# Minibinder mutants against a putative DNA-binding transcriptional regulator

A glutamine on one helix of the target stood out at this site: in the starting model, it hydrogen-bonded to the backbone of a binder loop while resting against a binder phenylalanine. The target was a putative DNA-binding transcriptional regulator, and the binder was a 91-residue miniprotein. All structures and binding outcomes here were computed, and none was measured.

Target sequence: MVSKKLIANAEAAASFLTLMGNEKRLLIMIYLADGEMSVGAIAEKVLLSQSALSQHLAKLRALDLVETRRDRQMIYYSCKSDAVRELLSTLDGILGEGELSQMAYRPRRSGT

Starting binder: MIEELISIFKEFKEEIGDRYLEIKNISAGFVRALNGEEEGVFVLGDDDDGFTLEGAILAVYMFIPLVEDEEELAIIQEYENKLRAVKERNQ

A model of the two together, with the target as the first chain:
Amino acid sequence: MVSKKLIANAEAAASFLTLMGNEKRLLIMIYLADGEMSVGAIAEKVLLSQSALSQHLAKLRALDLVETRRDRQMIYYSCKSDAVRELLSTLDGILGEGELSQMAYRPRRSGT
Amino acid sequence: MIEELISIFKEFKEEIGDRYLEIKNISAGFVRALNGEEEGVFVLGDDDDGFTLEGAILAVYMFIPLVEDEEELAIIQEYENKLRAVKERNQ
């Protein structure tokens, strides 16, 4: 169901979808939806160097999709965005649970 | 331009890297990428998955909200400005 607000906000929606339309950024947000992670931990999960990853994290932060917490010399990222969580849920429904569930840390049962 | 960027990230790492492990690691990684020692290639234009000057500027920029100390903030902003000046000269 498409609201009149979505028509009025098409530019912002396109920016959001363009940002999320990158495989590495999508994976980053999937992992961060489950809990906060340091840059090093995320880099290991998505198979990027920390410097390559930092560029993706910066793009996500520019749209306010992640938040950060400093602990001594470490910086931790987490998912700030209910919009991202809803998008991930929608993609799971559209693409079938097998593709998205293989990236979640939680095992899933049929019919959940 | 590459040598200037390498110098900027080396100085940034030396000036603030001991206070922020992630800045230290990220700055060292950009130096390796600019030297061709890292997976991926530094590119001048937009590349969603590559090492880019715009990406480097954004990576430095993302630390500004994390910093409450005024001296640290001034350092981070100085290096953001240095990187933006390189971008302007090469546009």
């Amino acid at each position: 169901m498409v609201s009149k607000k979505l028509i009025a906000n098409a530019e912002a929606a396109a920016s959001f979808l363009t940002l999320m339309g990158n495989e590495k950024r999508l994976l980053i947000m999937i992992y961060l939806a489950d809990g906060e992670m340091s840059v090093g931990a995320i880099a290991e999960k998505v198979l990027l160097s920390q410097s390559a990853l930092s560029q993706h994290l910066a793009k996500l932060r520019a749209l306010d999709l992640v938040e950060t917490r400093r602990d001594r010399q470490m910086i931790y990222y987490s998912c700030k965005s209910d919009a991202v969580r809803e998008l991930l849920s929608t993609l799971d429904g559209i693409l079938g649970e097998g593709e998205l569930s293989q990236m979640a840390y939680r095992p899933r049962r049929s019919g959940t | 331009m590459i040598e200037e960027l390498i110098s900027i990230f080396k100085e940034f790492k030396e000036e603030i890297g001991d206070r922020y492990l992630e800045i230290k690691n990220i700055s060292a990684g950009f130096v390796r990428a600019l030297n061709g020692e890292e997976e991926g290639v530094f590119v001048l234009g937009d590349d969603d998955d590559g090492f880019t000057l715009e990406g480097a500027i954004l990576a430095v920029y993302m630390f500004i909200p994390l910093v409450e100390d005024e001296e640290e903030l001034a350092i981070i902003q100085e290096y953001e400005n240095k990187l933006r000046a390189v971008k302007e000269r090469n546009q």

Each mutant was made from the baseline, the best design up to that point, and compared with it.

## F to I at position 63

Predicted binding was preserved under F to I at position 63, so the baseline stood. On binder helix 3, phenylalanine had rested against target I75, whereas isoleucine only grazed target R61. Binder E22 gained hydrogen bonds to target S54 and Y77, possibly offsetting the loss.

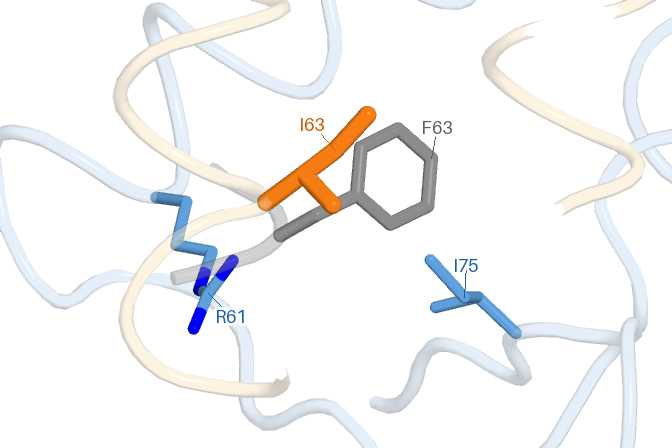
F to I at position 63, with the old side chain gray, the new one orange, and target R61 and I75 blue. Only one of the repeated predictions is pictured each time, with dashes for its possible hydrogen bonds; the discussion ignores those that don't recur across predictions.

## G to S at position 29

The mutant with G to S at position 29 was the stronger predicted binder and became the baseline. Glycine, on helix 2, had scarcely reached target S51. Serine nestled against target Q50 and S51 and hydrogen-bonded to both backbones and to the S51 side chain. Its small hydroxyl probably suited this tight polar spot.

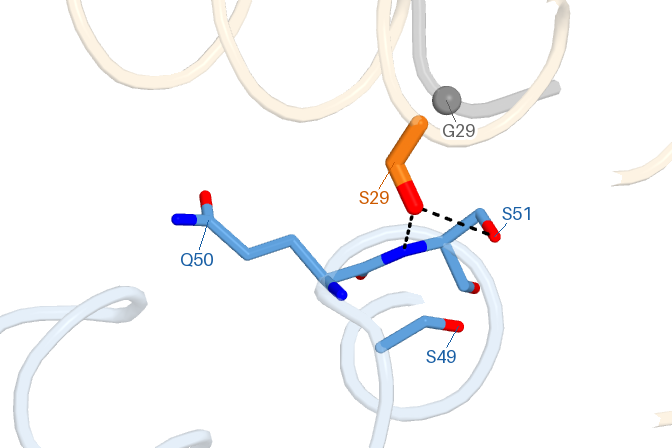
G to S at position 29, with target S49, Q50 and S51.

## E to D at position 38

Carrying E to D at position 38, the binder was predicted to bind like the baseline, which was retained. The shorter loop side chain lost glutamate's hydrogen bond to target S49, suggesting that the bond contributed little.

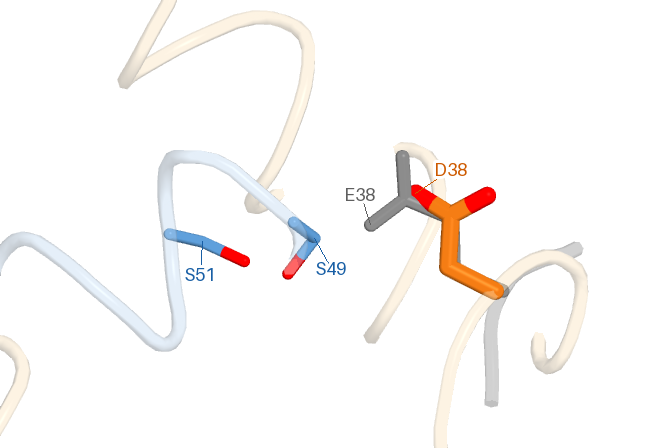
E to D at position 38, with target S49 and S51.

## D to S at position 18

D to S at position 18 was expected to give binding on par with the baseline and was not kept. This loop's backbone hydrogen bond to target Q73 faded to a marginal contact at no apparent cost.

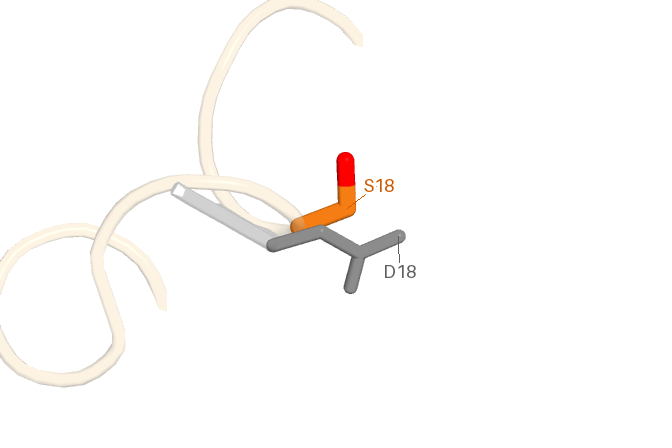
D to S at position 18, with no target residue near enough to draw.

## N to A at position 25

Modelled binding held steady under N to A at position 25, leaving the baseline unchanged. Both residues only brushed target Q50 from helix 2, so the amide probably added little. Binder E22 also lost its hydrogen bond to target Y77.

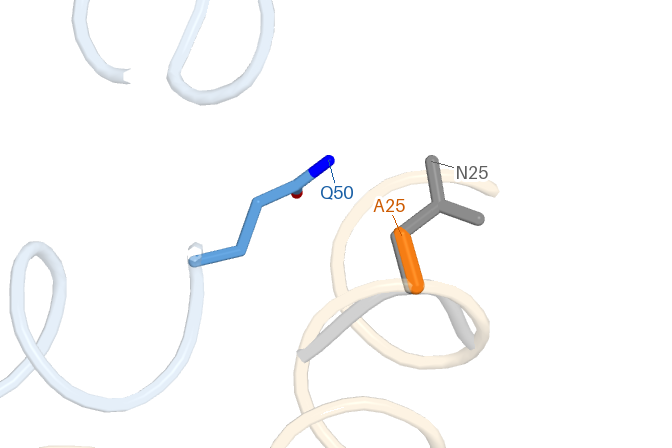
N to A at position 25, with target Q50.

## G to Q at position 55

G to Q at position 55 produced a weaker predicted binder and was dropped. The helix 3 glycine had lain in light contact with target Q55. Glutamine may have crowded that spot, but the mutant could not be placed reliably on the target, leaving its contacts unknown.

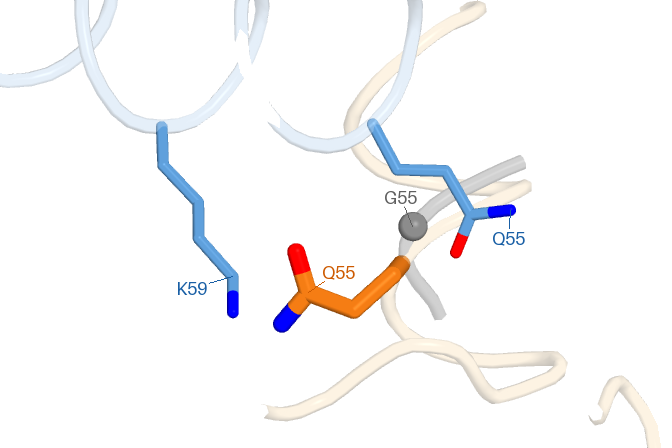
G to Q at binder position 55, with target Q55 and K59.

## E to N at position 22

With E to N at position 22, the binder was predicted to bind worse than the baseline, so glutamate stayed. From helix 2, it had lain against target V39 and I75 and hydrogen-bonded to target Y77. The mutant gave no trustworthy complex; the shorter, neutral asparagine perhaps lacked the reach or charge for this patch.

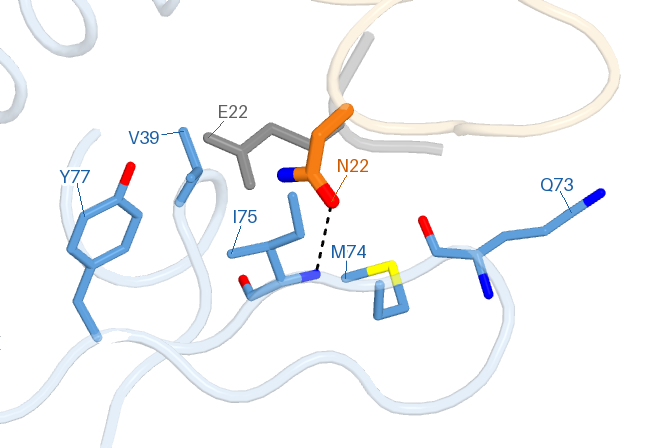
E to N at position 22, with target V39, Q73, M74, I75 and Y77.

## L to I at position 21

L to I at position 21 was expected to match the baseline in binding and was set aside. Both helix 2 residues leaned on target Q73 and M74. Both also made a backbone-to-backbone hydrogen bond with that glutamine, a bond that needs no particular side chain.

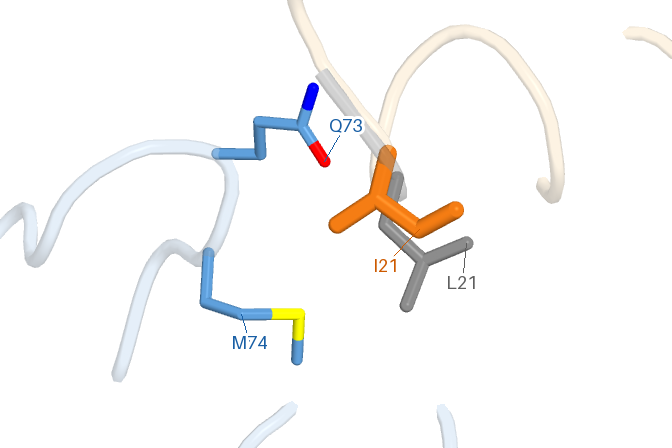
L to I at position 21, with target Q73 and M74.

## M to Q at position 62

Computed binding was preserved under M to Q at position 62, and the baseline stood. Methionine, on helix 3, had covered target A58, R61 and A62. Glutamine kept the packing on A58 and the backbone hydrogen bond to R61, and added a bond to target Y77, plausibly trading nonpolar contact for polar.

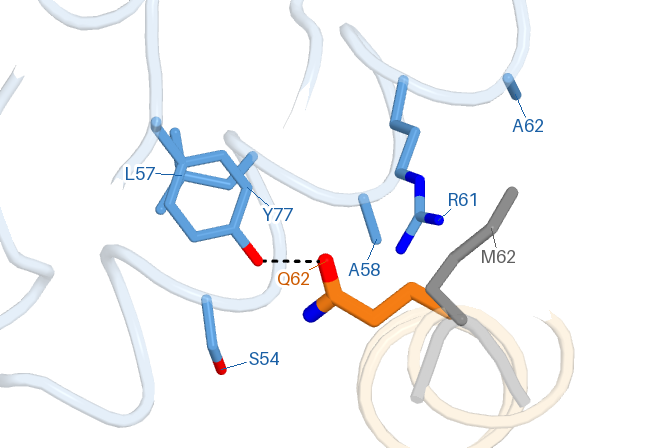
M to Q at position 62, with target S54, L57, A58, R61, A62 and Y77.

## M to F at position 62

The mutant with M to F at position 62 was predicted to be neither stronger nor weaker and was not adopted. The ring covered target A58, R61 and A62 as methionine had, so its extra bulk apparently bought nothing.

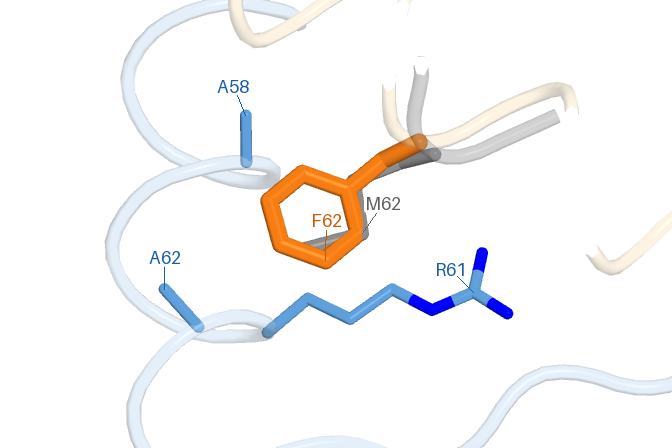
M to F at position 62, with target A58, R61 and A62.

## E to N at position 38

Carrying E to N at position 38, the binder was modelled as binding like the baseline, which remained. Asparagine lost the hydrogen bond to target S49 and held no lasting contact, again suggesting that this loop position was peripheral.

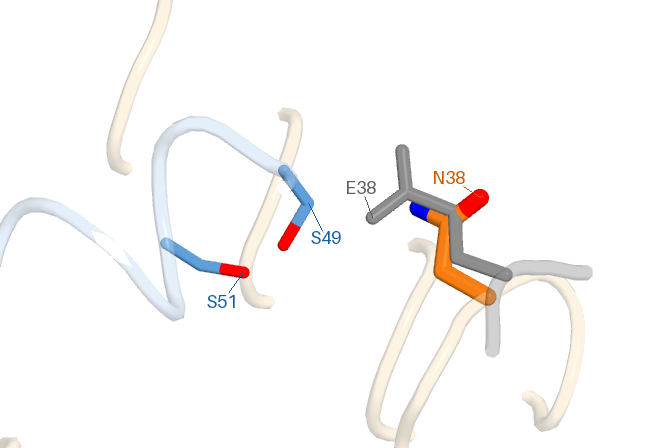
E to N at position 38, with target S49 and S51.

## P to W at position 65

P to W at position 65 was expected to leave binding level with the baseline and was not kept. Tryptophan, on helix 3, lay against target R61, which proline had only skimmed. Losses elsewhere, including binder F63's contact with target I75, may have cancelled the gain.

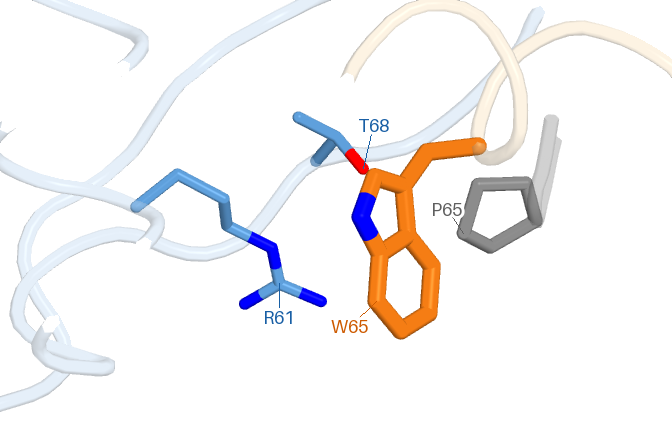
P to W at position 65, with target R61 and T68.

## I to H at position 26

Predicted binding was impaired by I to H at position 26, so isoleucine stayed. It had fitted against target Q50 and S54 from helix 2. No dependable placement emerged for the mutant, though a rigid, more polar ring plausibly fitted that space poorly.

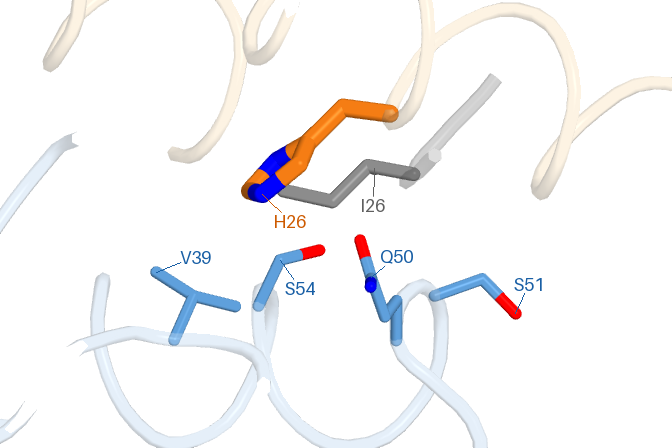
I to H at position 26, with target V39, Q50, S51 and S54.

## G to L at position 55

The mutant with G to L at position 55 was a far weaker predicted binder and was discarded. Glycine had just reached target Q55, while the leucine mutant's position on the target was uncertain. Since polar and nonpolar replacements both fared worse, lack of room was the likeliest cause.

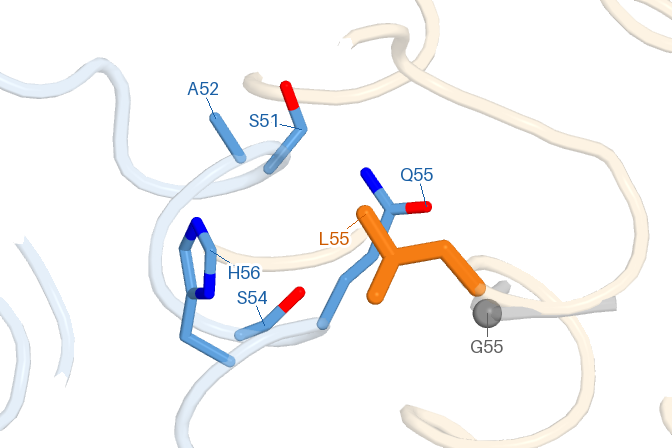
G to L at binder position 55, laid onto the baseline's pose, with target S51, A52, S54, Q55 and H56.

## Y to I at position 20

With Y to I at position 20, the binder was predicted to bind better and became the baseline, retaining binder S29. The loop tyrosine had touched and hydrogen-bonded to target R70. Isoleucine gave up that bond but contacted both target R70 and I75. The arginine also gained a hydrogen bond to the backbone of binder R19 and a salt bridge with binder E72, so the smaller side chain may have freed it for other partners.

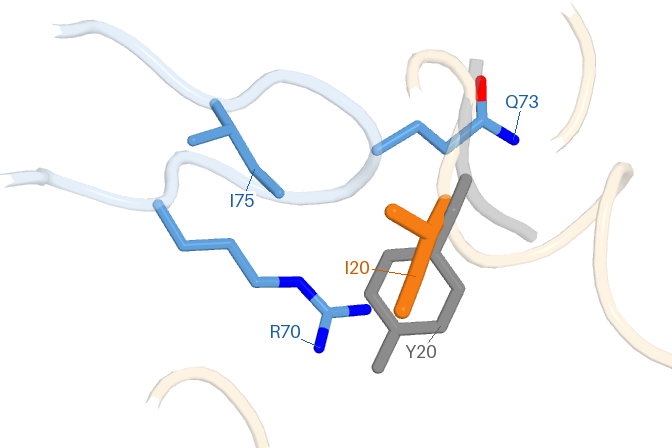
Y to I at position 20, with target R70, Q73 and I75.

## F to L at position 51

F to L at position 51 was expected to strengthen binding and was carried into the baseline. In the preceding baseline, this loop phenylalanine had leaned on target Q55. Leucine instead settled against target S51 and A52, perhaps fitting those small residues more snugly. Phenylalanine had touched the same pair in the starting design, so contacts alone did not explain the gain.

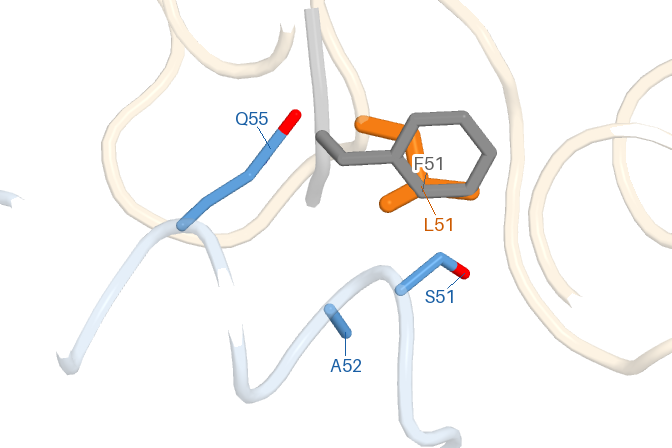
F to L at binder position 51, with target S51, A52 and Q55.

## F to Y at position 30

Modelled binding was maintained under F to Y at position 30, and the baseline stood. The helix 2 ring stayed against target S51, while its packing on target Q55 gave way to a hydrogen bond. The backbones of binder G50 and A56 lost their bonds to that glutamine, possibly evening the exchange.

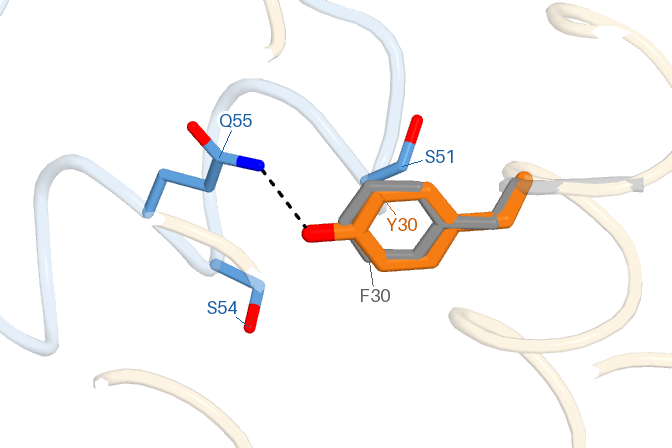
F to Y at position 30, with target S51, S54 and Q55.

## D to L at position 47

D to L at position 47 gave a weaker predicted binder and was dropped. The loop aspartate had only grazed target K59, and leucine made no persistent contact. These contacts explained little, although losing a negative charge near the lysine may have mattered.

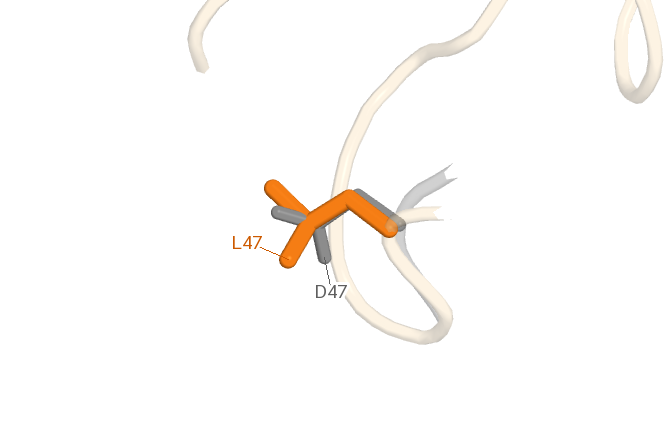
D to L at position 47, with no target residue near enough to draw.

## L to I at position 66

Carrying L to I at position 66, the binder was predicted to bind like the baseline, so leucine remained. Both isomers sat against target R61, T68 and I75 from helix 3, suggesting that this patch accepted either branching.

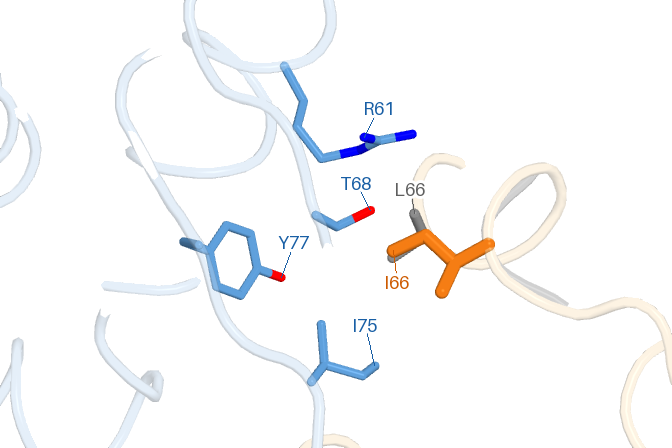
L to I at position 66, with target R61, T68, I75 and Y77.

## The final design and what the target favored

The best design combined G to S at position 29, Y to I at position 20 and F to L at position 51. Its predicted binding was far better than the starting binder's, and its interface was modelled with confidence.

Final binder: MIEELISIFKEFKEEIGDRILEIKNISASFVRALNGEEEGVFVLGDDDDGLTLEGAILAVYMFIPLVEDEEELAIIQEYENKLRAVKERNQ

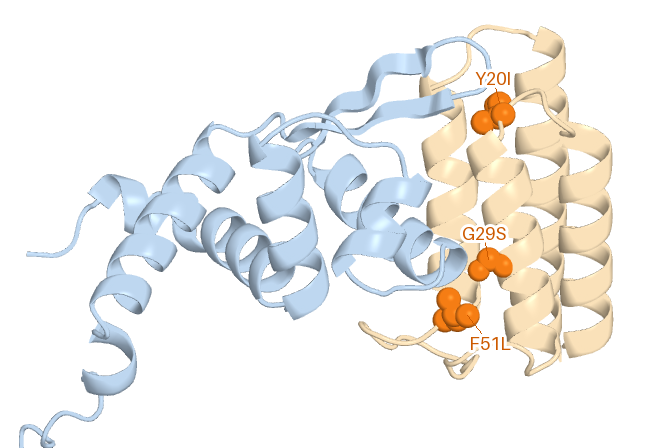
The final complex, with the target pale blue, the binder pale orange, and side chains that differ from the start as orange spheres.

The predictions favored compact side chains against the target helix running through Q50 to Q55: a hydrogen-bonding serine at binder position 29, aliphatic residues at 26 and 51, and glycine at 55. Toward the target strands, they favored isoleucine at binder position 20, beside target R70 and I75, and glutamate at 22, reaching target Y77. Binder D48 formed salt bridges with target R25 and K59 but was never varied.

Other binder positions allowed some choice: leucine or isoleucine at 21 and 66, phenylalanine or tyrosine at 30, and methionine, glutamine or phenylalanine at 62. The changes to avoid, by these predictions, were bulk at 55 above all, histidine at 26, asparagine at 22, and leucine in place of the aspartate at 47.